Engineer: An arginine on the target lies against both helices of our starting binder. The target is a DUF1090 family protein from Helicobacter, possibly just one domain of it, and the binder is a 69-residue minibinder.

Target: MNKIVMTFTMSLLSLNAGNLCDIKTKIIEQKISIAKQSNLKYTKEKLTIALNNHLKYCNDKDIIENQQKTINKLKDKLEDKEYDLQKAKFKGKDMDKISKLEQKVLDIKRELNLEISILELLKKEVNENNSKQL

Starting binder: MISIKTQIKIIQAELDEMQEMFKRTEKKLDSAEGEEADELEERAQTLENLIVQYAFLLNQLIEEAEKEQ

Predicted complex (target, then binder):
Amino acid sequence: MNKIVMTFTMSLLSLNAGNLCDIKTKIIEQKISIAKQSNLKYTKEKLTIALNNHLKYCNDKDIIENQQKTINKLKDKLEDKEYDLQKAKFKGKDMDKISKLEQKVLDIKRELNLEISILELLKKEVNENNSKQL
Amino acid sequence: MISIKTQIKIIQAELDEMQEMFKRTEKKLDSAEGEEADELEERAQTLENLIVQYAFLLNQLIEEAEKEQ
Repeated sequence: MNKIVMTFTMSLLSLNAGNLCDIKTKIIEQKISIAKQSNLKYTKEKLTIALNNHLKYCNDKDIIENQQKTINKLKDKLEDKEYDLQKAKFKGKDMDKISKLEQKVLDIKRELNLEISILELLKKEVNENNSKQL
Repeated sequence: MISIKTQIKIIQAELDEMQEMFKRTEKKLDSAEGEEADELEERAQTLENLIVQYAFLLNQLIEEAEKEQ
């Protein structure tokens, strides 16, 4: 497993609602469209609020750091929930409680995988904007 | 390193599973009350969010795969 991290941000000057903010705006708008087409009212409303907050507060230099913070919080939540699951199994809790905990662990893993994928998309766009002249 | 076509299959399978879980959760909500209804509602809301996020990711992966053609 090689972690070759080539920093392409040495010459990057992000000052305003720049390219990353626009990309995330488009991502949120596309998710709203999906929620609308799928009749998912709760998620549509939640995403609409998220879009408004994003438009009000977005800053390109904070996007990657904020995405990493989200990932780190999910990792901590996963560790805590996995501990709860192990503890419930050790104490011999009933199968319904164990099954609910297993499902919560799975949901957190799914959310974590998604947020990691989003971080990769954001980093890929940064690299493309900083394109090397080699 | 997994190919983009393999990633698409994995994400599609996860999305199909979550959509099935969402259907079952909504059916259980029809007759649920009290704390059970609150838990099922929270579960349904979590699944809604995951479905939208994974559908978005799936669309991006499919679009990327078409560009490689």

Analyst: That arginine is R110. Every structure and effect here is computed by prediction, not measured. Substitutions are in the binder, and the residues they touch are the target's.

Engineer: The first step is E48M. E48 rests on L40 and hydrogen-bonds to T43 and the backbone of Y42 and T43. True or false: this costs binding.

Analyst: True, predicted binding falls sharply, and no reliable pose emerges. Methionine probably cannot replace those hydrogen bonds.

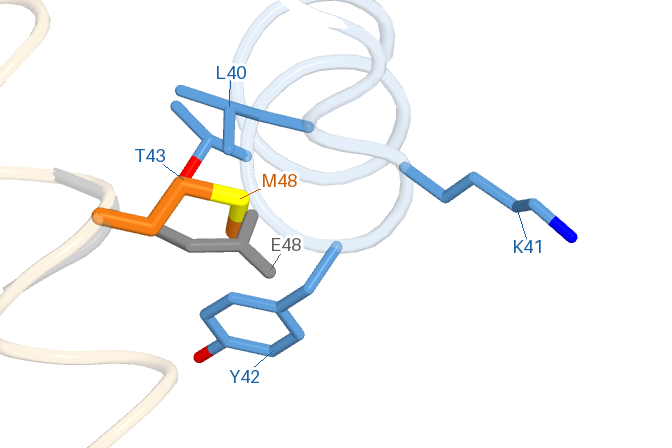
E48M overlaid on the earlier pose near L40, Y42 and T43, with the old side chain gray, the new one orange and target residues blue. These views use one predicted model apiece and draw its polar contacts as dashes; some don't hold up in repeat predictions, and the text doesn't count them.

Engineer: F56 lies against I27, Q30 and K31. What's the effect of F56L?

Analyst: Negative, and strongly so in the prediction. The binder has no dependable placement, perhaps because leucine covers less of that helix face than a ring does.

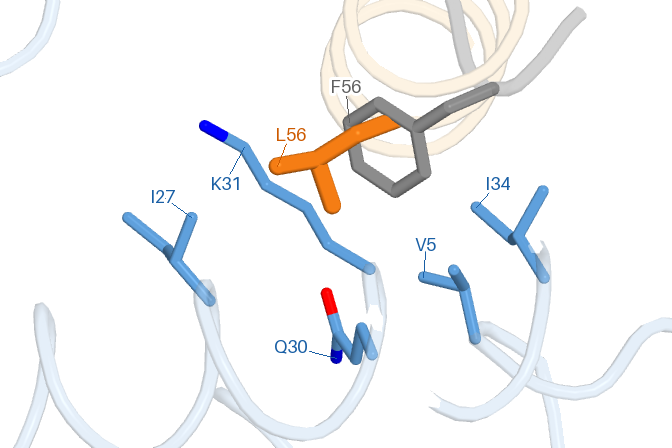
F56L beside I27, Q30 and K31.

Engineer: Y54 leans on R110 and hydrogen-bonds to its backbone, L57 touches S117, and E64 pairs with K124. Could Y54R/L57V/E64Y boost binding?

Analyst: No, it is predicted to reduce binding. In a shifted pose, R54 pairs with D107 but sits near the positive R110, V57 grazes L114, and Y64 finds no lasting partner. Binder R43 also loses D107. Charge repulsion and lost contacts may both contribute.

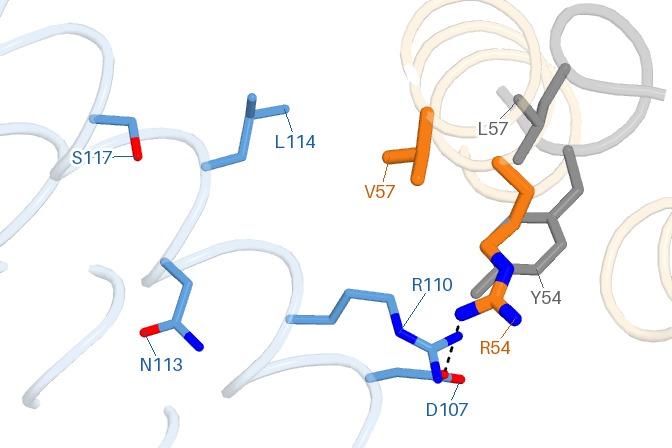
Y54R and L57V near D107, R110, L114 and S117.

Engineer: V52 nestles among K31, I34, A35 and T43. Is V52Y beneficial?

Analyst: No, it is predicted to be highly detrimental, with no convincing complex. The hollow is probably too small for tyrosine.

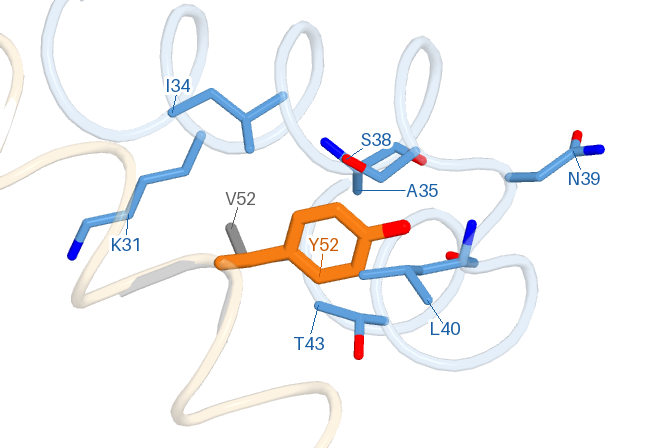
V52Y overlaid on the earlier pose among K31, I34, A35 and T43.

Engineer: True or false: E48R, replacing the glutamate that holds L40, Y42 and T43, costs binding.

Analyst: True, the predicted loss is large and the pose uncertain. Arginine donates hydrogen bonds, whereas the backbone here seems to need an acceptor.

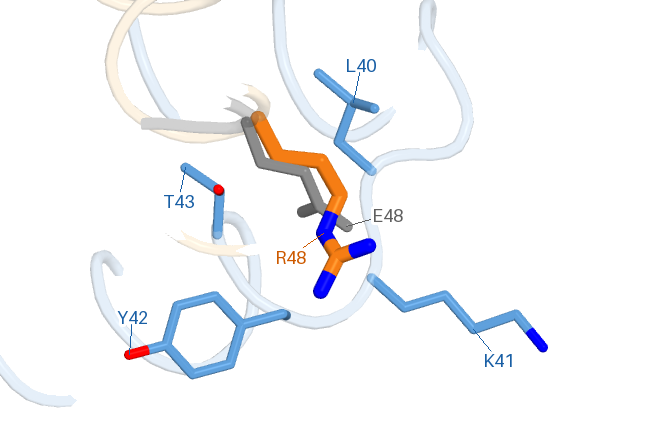
E48R overlaid on the earlier pose near L40, Y42 and T43.

Engineer: M21 only brushes Q103 and R110. What's the effect of M21E?

Analyst: Positive, by prediction, so it enters the working design. The pose shifts and E21 just grazes Q103. An acid may suit the vicinity of R110, but the contacts don't explain the gain.

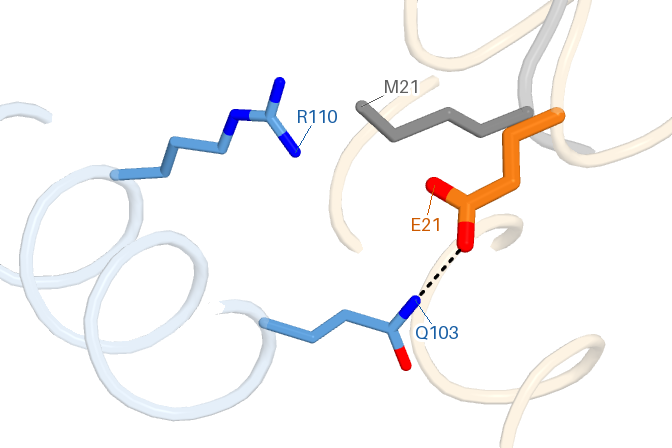
M21E near Q103 and R110.

Engineer: R43 touches Q103 and pairs with D107, E48 bonds to T43, and V52 fills its hollow. Could R43Y/E48Q/V52I strengthen binding?

Analyst: No, it is expected to weaken binding greatly, and no trustworthy pose remains. Two charges go and the hollow receives more bulk, so the cause can't be singled out.

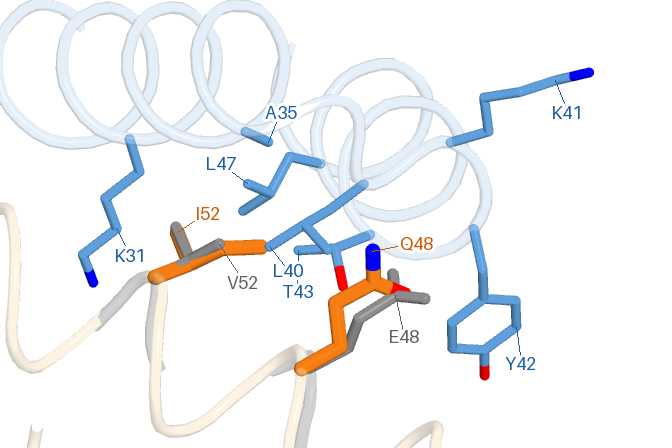
V52I and E48Q overlaid on the earlier pose near K31, A35, L40 and T43.

Engineer: L50 sits against D107 and R110. Does L50F benefit engagement?

Analyst: Yes, the prediction improves, and the working design takes it. F50 keeps both neighbours and reaches E111 and L114. The broader ring plausibly covers more of the leucine and the nonpolar stems of the charged side chains.

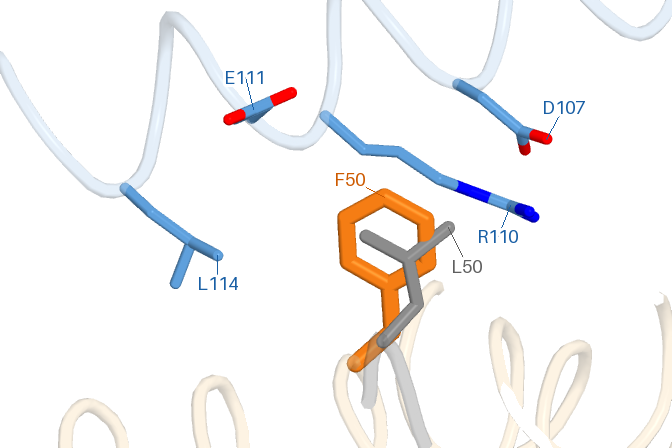
L50F against D107, R110, E111 and L114.

Engineer: E21 skims Q103 and R110, E48 holds L40, Y42 and T43, and N59 touches F8. True or false: E21Q/E48F/N59S costs binding.

Analyst: True, modelled binding drops steeply. The pose moves, F48 lies among K31, I34, A35, L40 and L47, and Q21 and S59 have no stable partners. The new packing may not repay the lost hydrogen bonds, though the other substitutions could matter too.

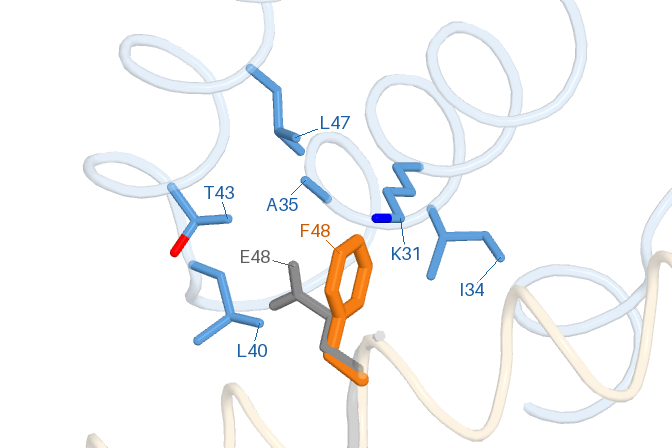
E48F near K31, I34, L40 and L47, with the old binder overlaid on the new pose.

Engineer: Q60 touches L12 and hydrogen-bonds to Q30. How would you sum up Q60V?

Analyst: Neutral in the prediction, and it isn't kept. V60 retains L12 but not the bond to Q30, which therefore seems dispensable.

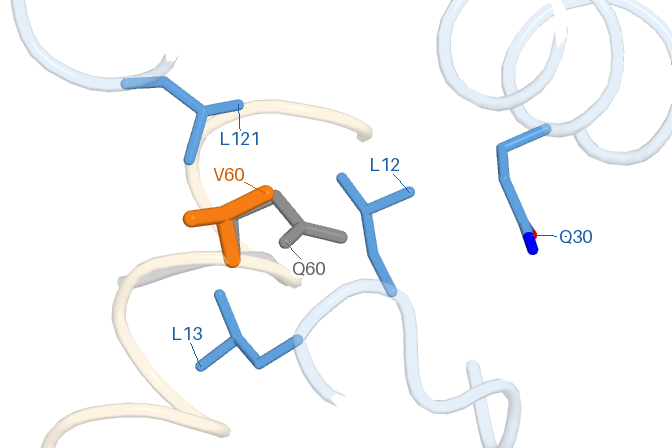
Q60V near L12, Q30 and L121.

Engineer: Q12 hardly reaches K3. Could Q12R boost binding?

Analyst: No, predicted binding stays level, so Q12 remains. R12 makes no persistent contact, suggesting a position outside the interface proper.

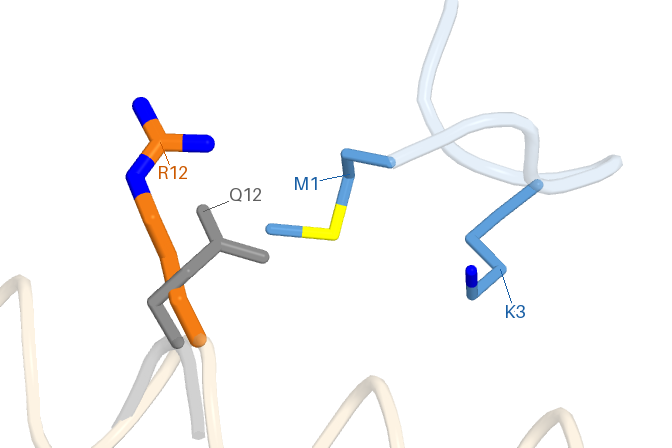
Q12R near M1 and K3.

Engineer: L57 rests on L114 and S117. Can L57I be counted as beneficial?

Analyst: No, it is computed to be inconsequential and is set aside. I57 keeps S117 but not L114. The similar size probably makes it an adequate substitute.

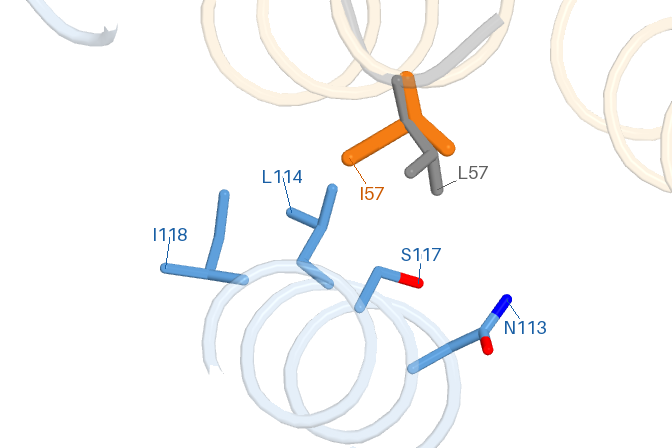
L57I beside L114 and S117.

Engineer: R43 meets Q103 and D107, Q53 bonds to K31 and touches L114, and A55 sits on I34. True or false: R43G/Q53K/A55N costs binding.

Analyst: True, much of the predicted binding goes, along with any credible pose. The lost salt bridge, a lysine beside K31 or a polar group against I34 could each be responsible.

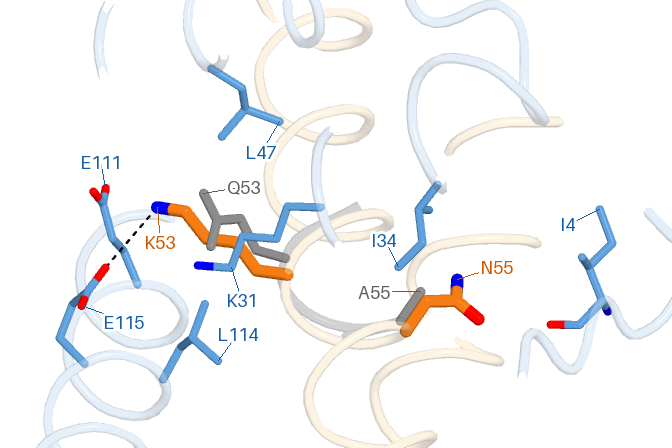
Q53K and A55N near K31, I34 and L114.

Engineer: Back to Q60, with its L12 contact and bond to Q30. What's the effect of Q60E?

Analyst: Neutral, as modelled, so Q60 stays. Like valine, E60 keeps only L12, again suggesting a tolerant position.

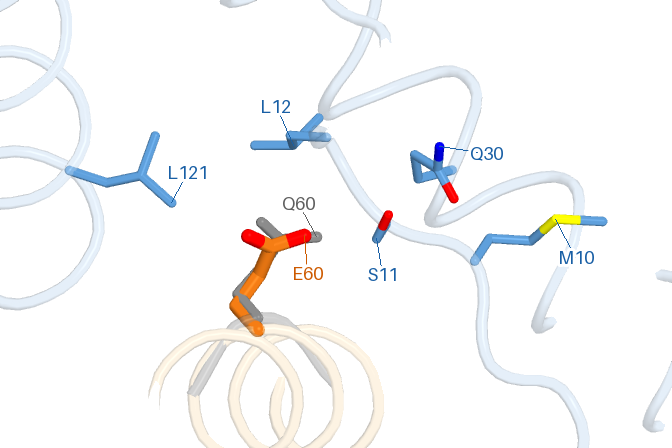
Q60E near L12, Q30 and L121.

Engineer: Could V52L, in the hollow lined by K31, I34, A35 and T43, improve binding?

Analyst: No, it lowers modelled binding, though less drastically than tyrosine. L52 trades I34 for L40, binder F22 loses L40, and binder E48 loses its backbone bonds. Even a little extra length appears to disturb the neighbouring contacts.

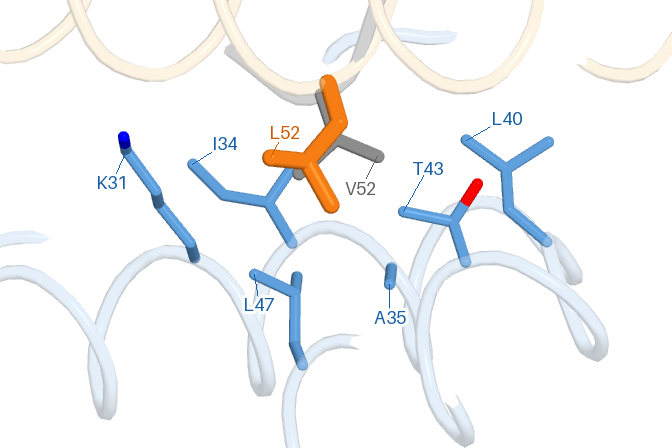
V52L among K31, I34, A35, L40 and T43.

Engineer: N49's backbone bonds to T43, Q53 engages K31 and L114, and L57 touches L114 and S117. Is N49G/Q53G/L57I beneficial?

Analyst: Yes, predicted binding rises, and all three join the working design. G49 grazes T43, G53 grazes L114, and I57 touches L114 and S117. L57I alone is neutral, so the glycines probably contribute, perhaps by relieving crowding, but neither is isolated and the contacts offer no clear explanation.

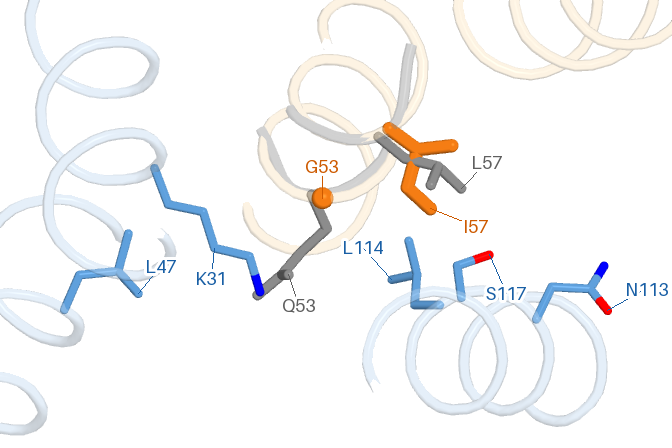
L57I and Q53G near K31, L114 and S117.

Engineer: E48 now touches L40 and bonds to T43 and its backbone. True or false: E48S costs binding.

Analyst: True, the predicted loss is large. The binder shifts, S48 lands on I34, and binder V52 leaves A35 and T43. Serine is presumably too short to make glutamate's bonds.

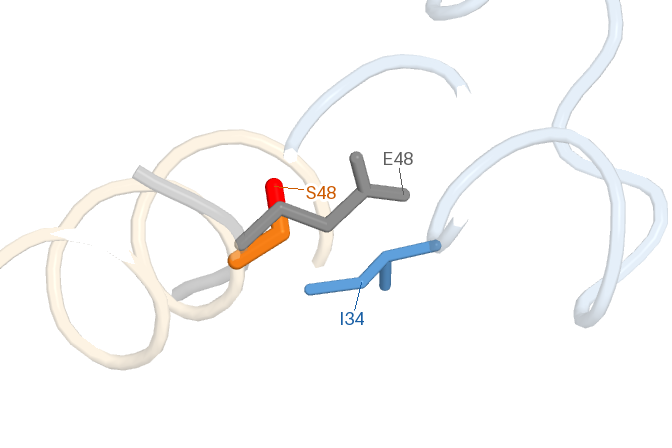
E48S near I34, with the old binder overlaid on the new pose.

Engineer: Which design comes out best?

Analyst: The one carrying M21E/N49G/L50F/Q53G/L57I. Its predicted binding is far better than the starting binder's, and its interface is modelled with confidence.

Final binder: MISIKTQIKIIQAELDEMQEEFKRTEKKLDSAEGEEADELEERAQTLEGFIVGYAFILNQLIEEAEKEQ

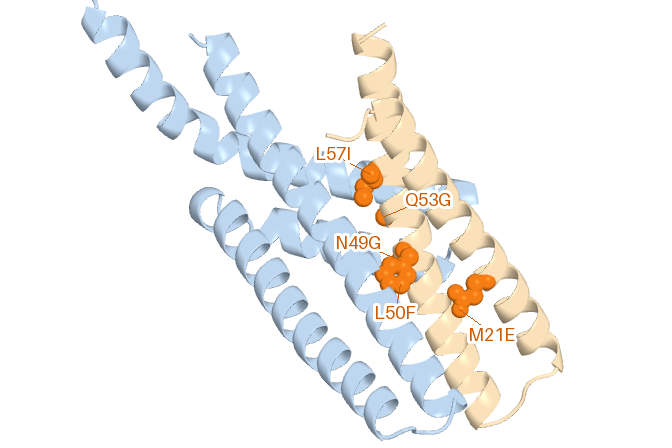
The final complex, with the target pale blue, the binder pale orange and side chains that differ from the start as orange spheres.

Engineer: So what does this target want from a binder?

Analyst: The predictions favor an interface carried mainly by the binder's second helix. They favor glutamate at 48 for hydrogen bonds to target T43, a compact valine at 52 against target I34 and A35, and phenylalanine at 56 across target I27, Q30 and K31. Near target R110, they prefer phenylalanine at binder position 50 and glutamate at 21.

Glycines at 49 and 53 are favored as a set with I57, while binder positions 12 and 60 tolerate the changes tried. Binder R43 and Y54 look worth keeping, although they are only altered in combinations. The predictions argue most clearly against replacing the glutamate at 48, enlarging the valine at 52 or giving up the ring at 56.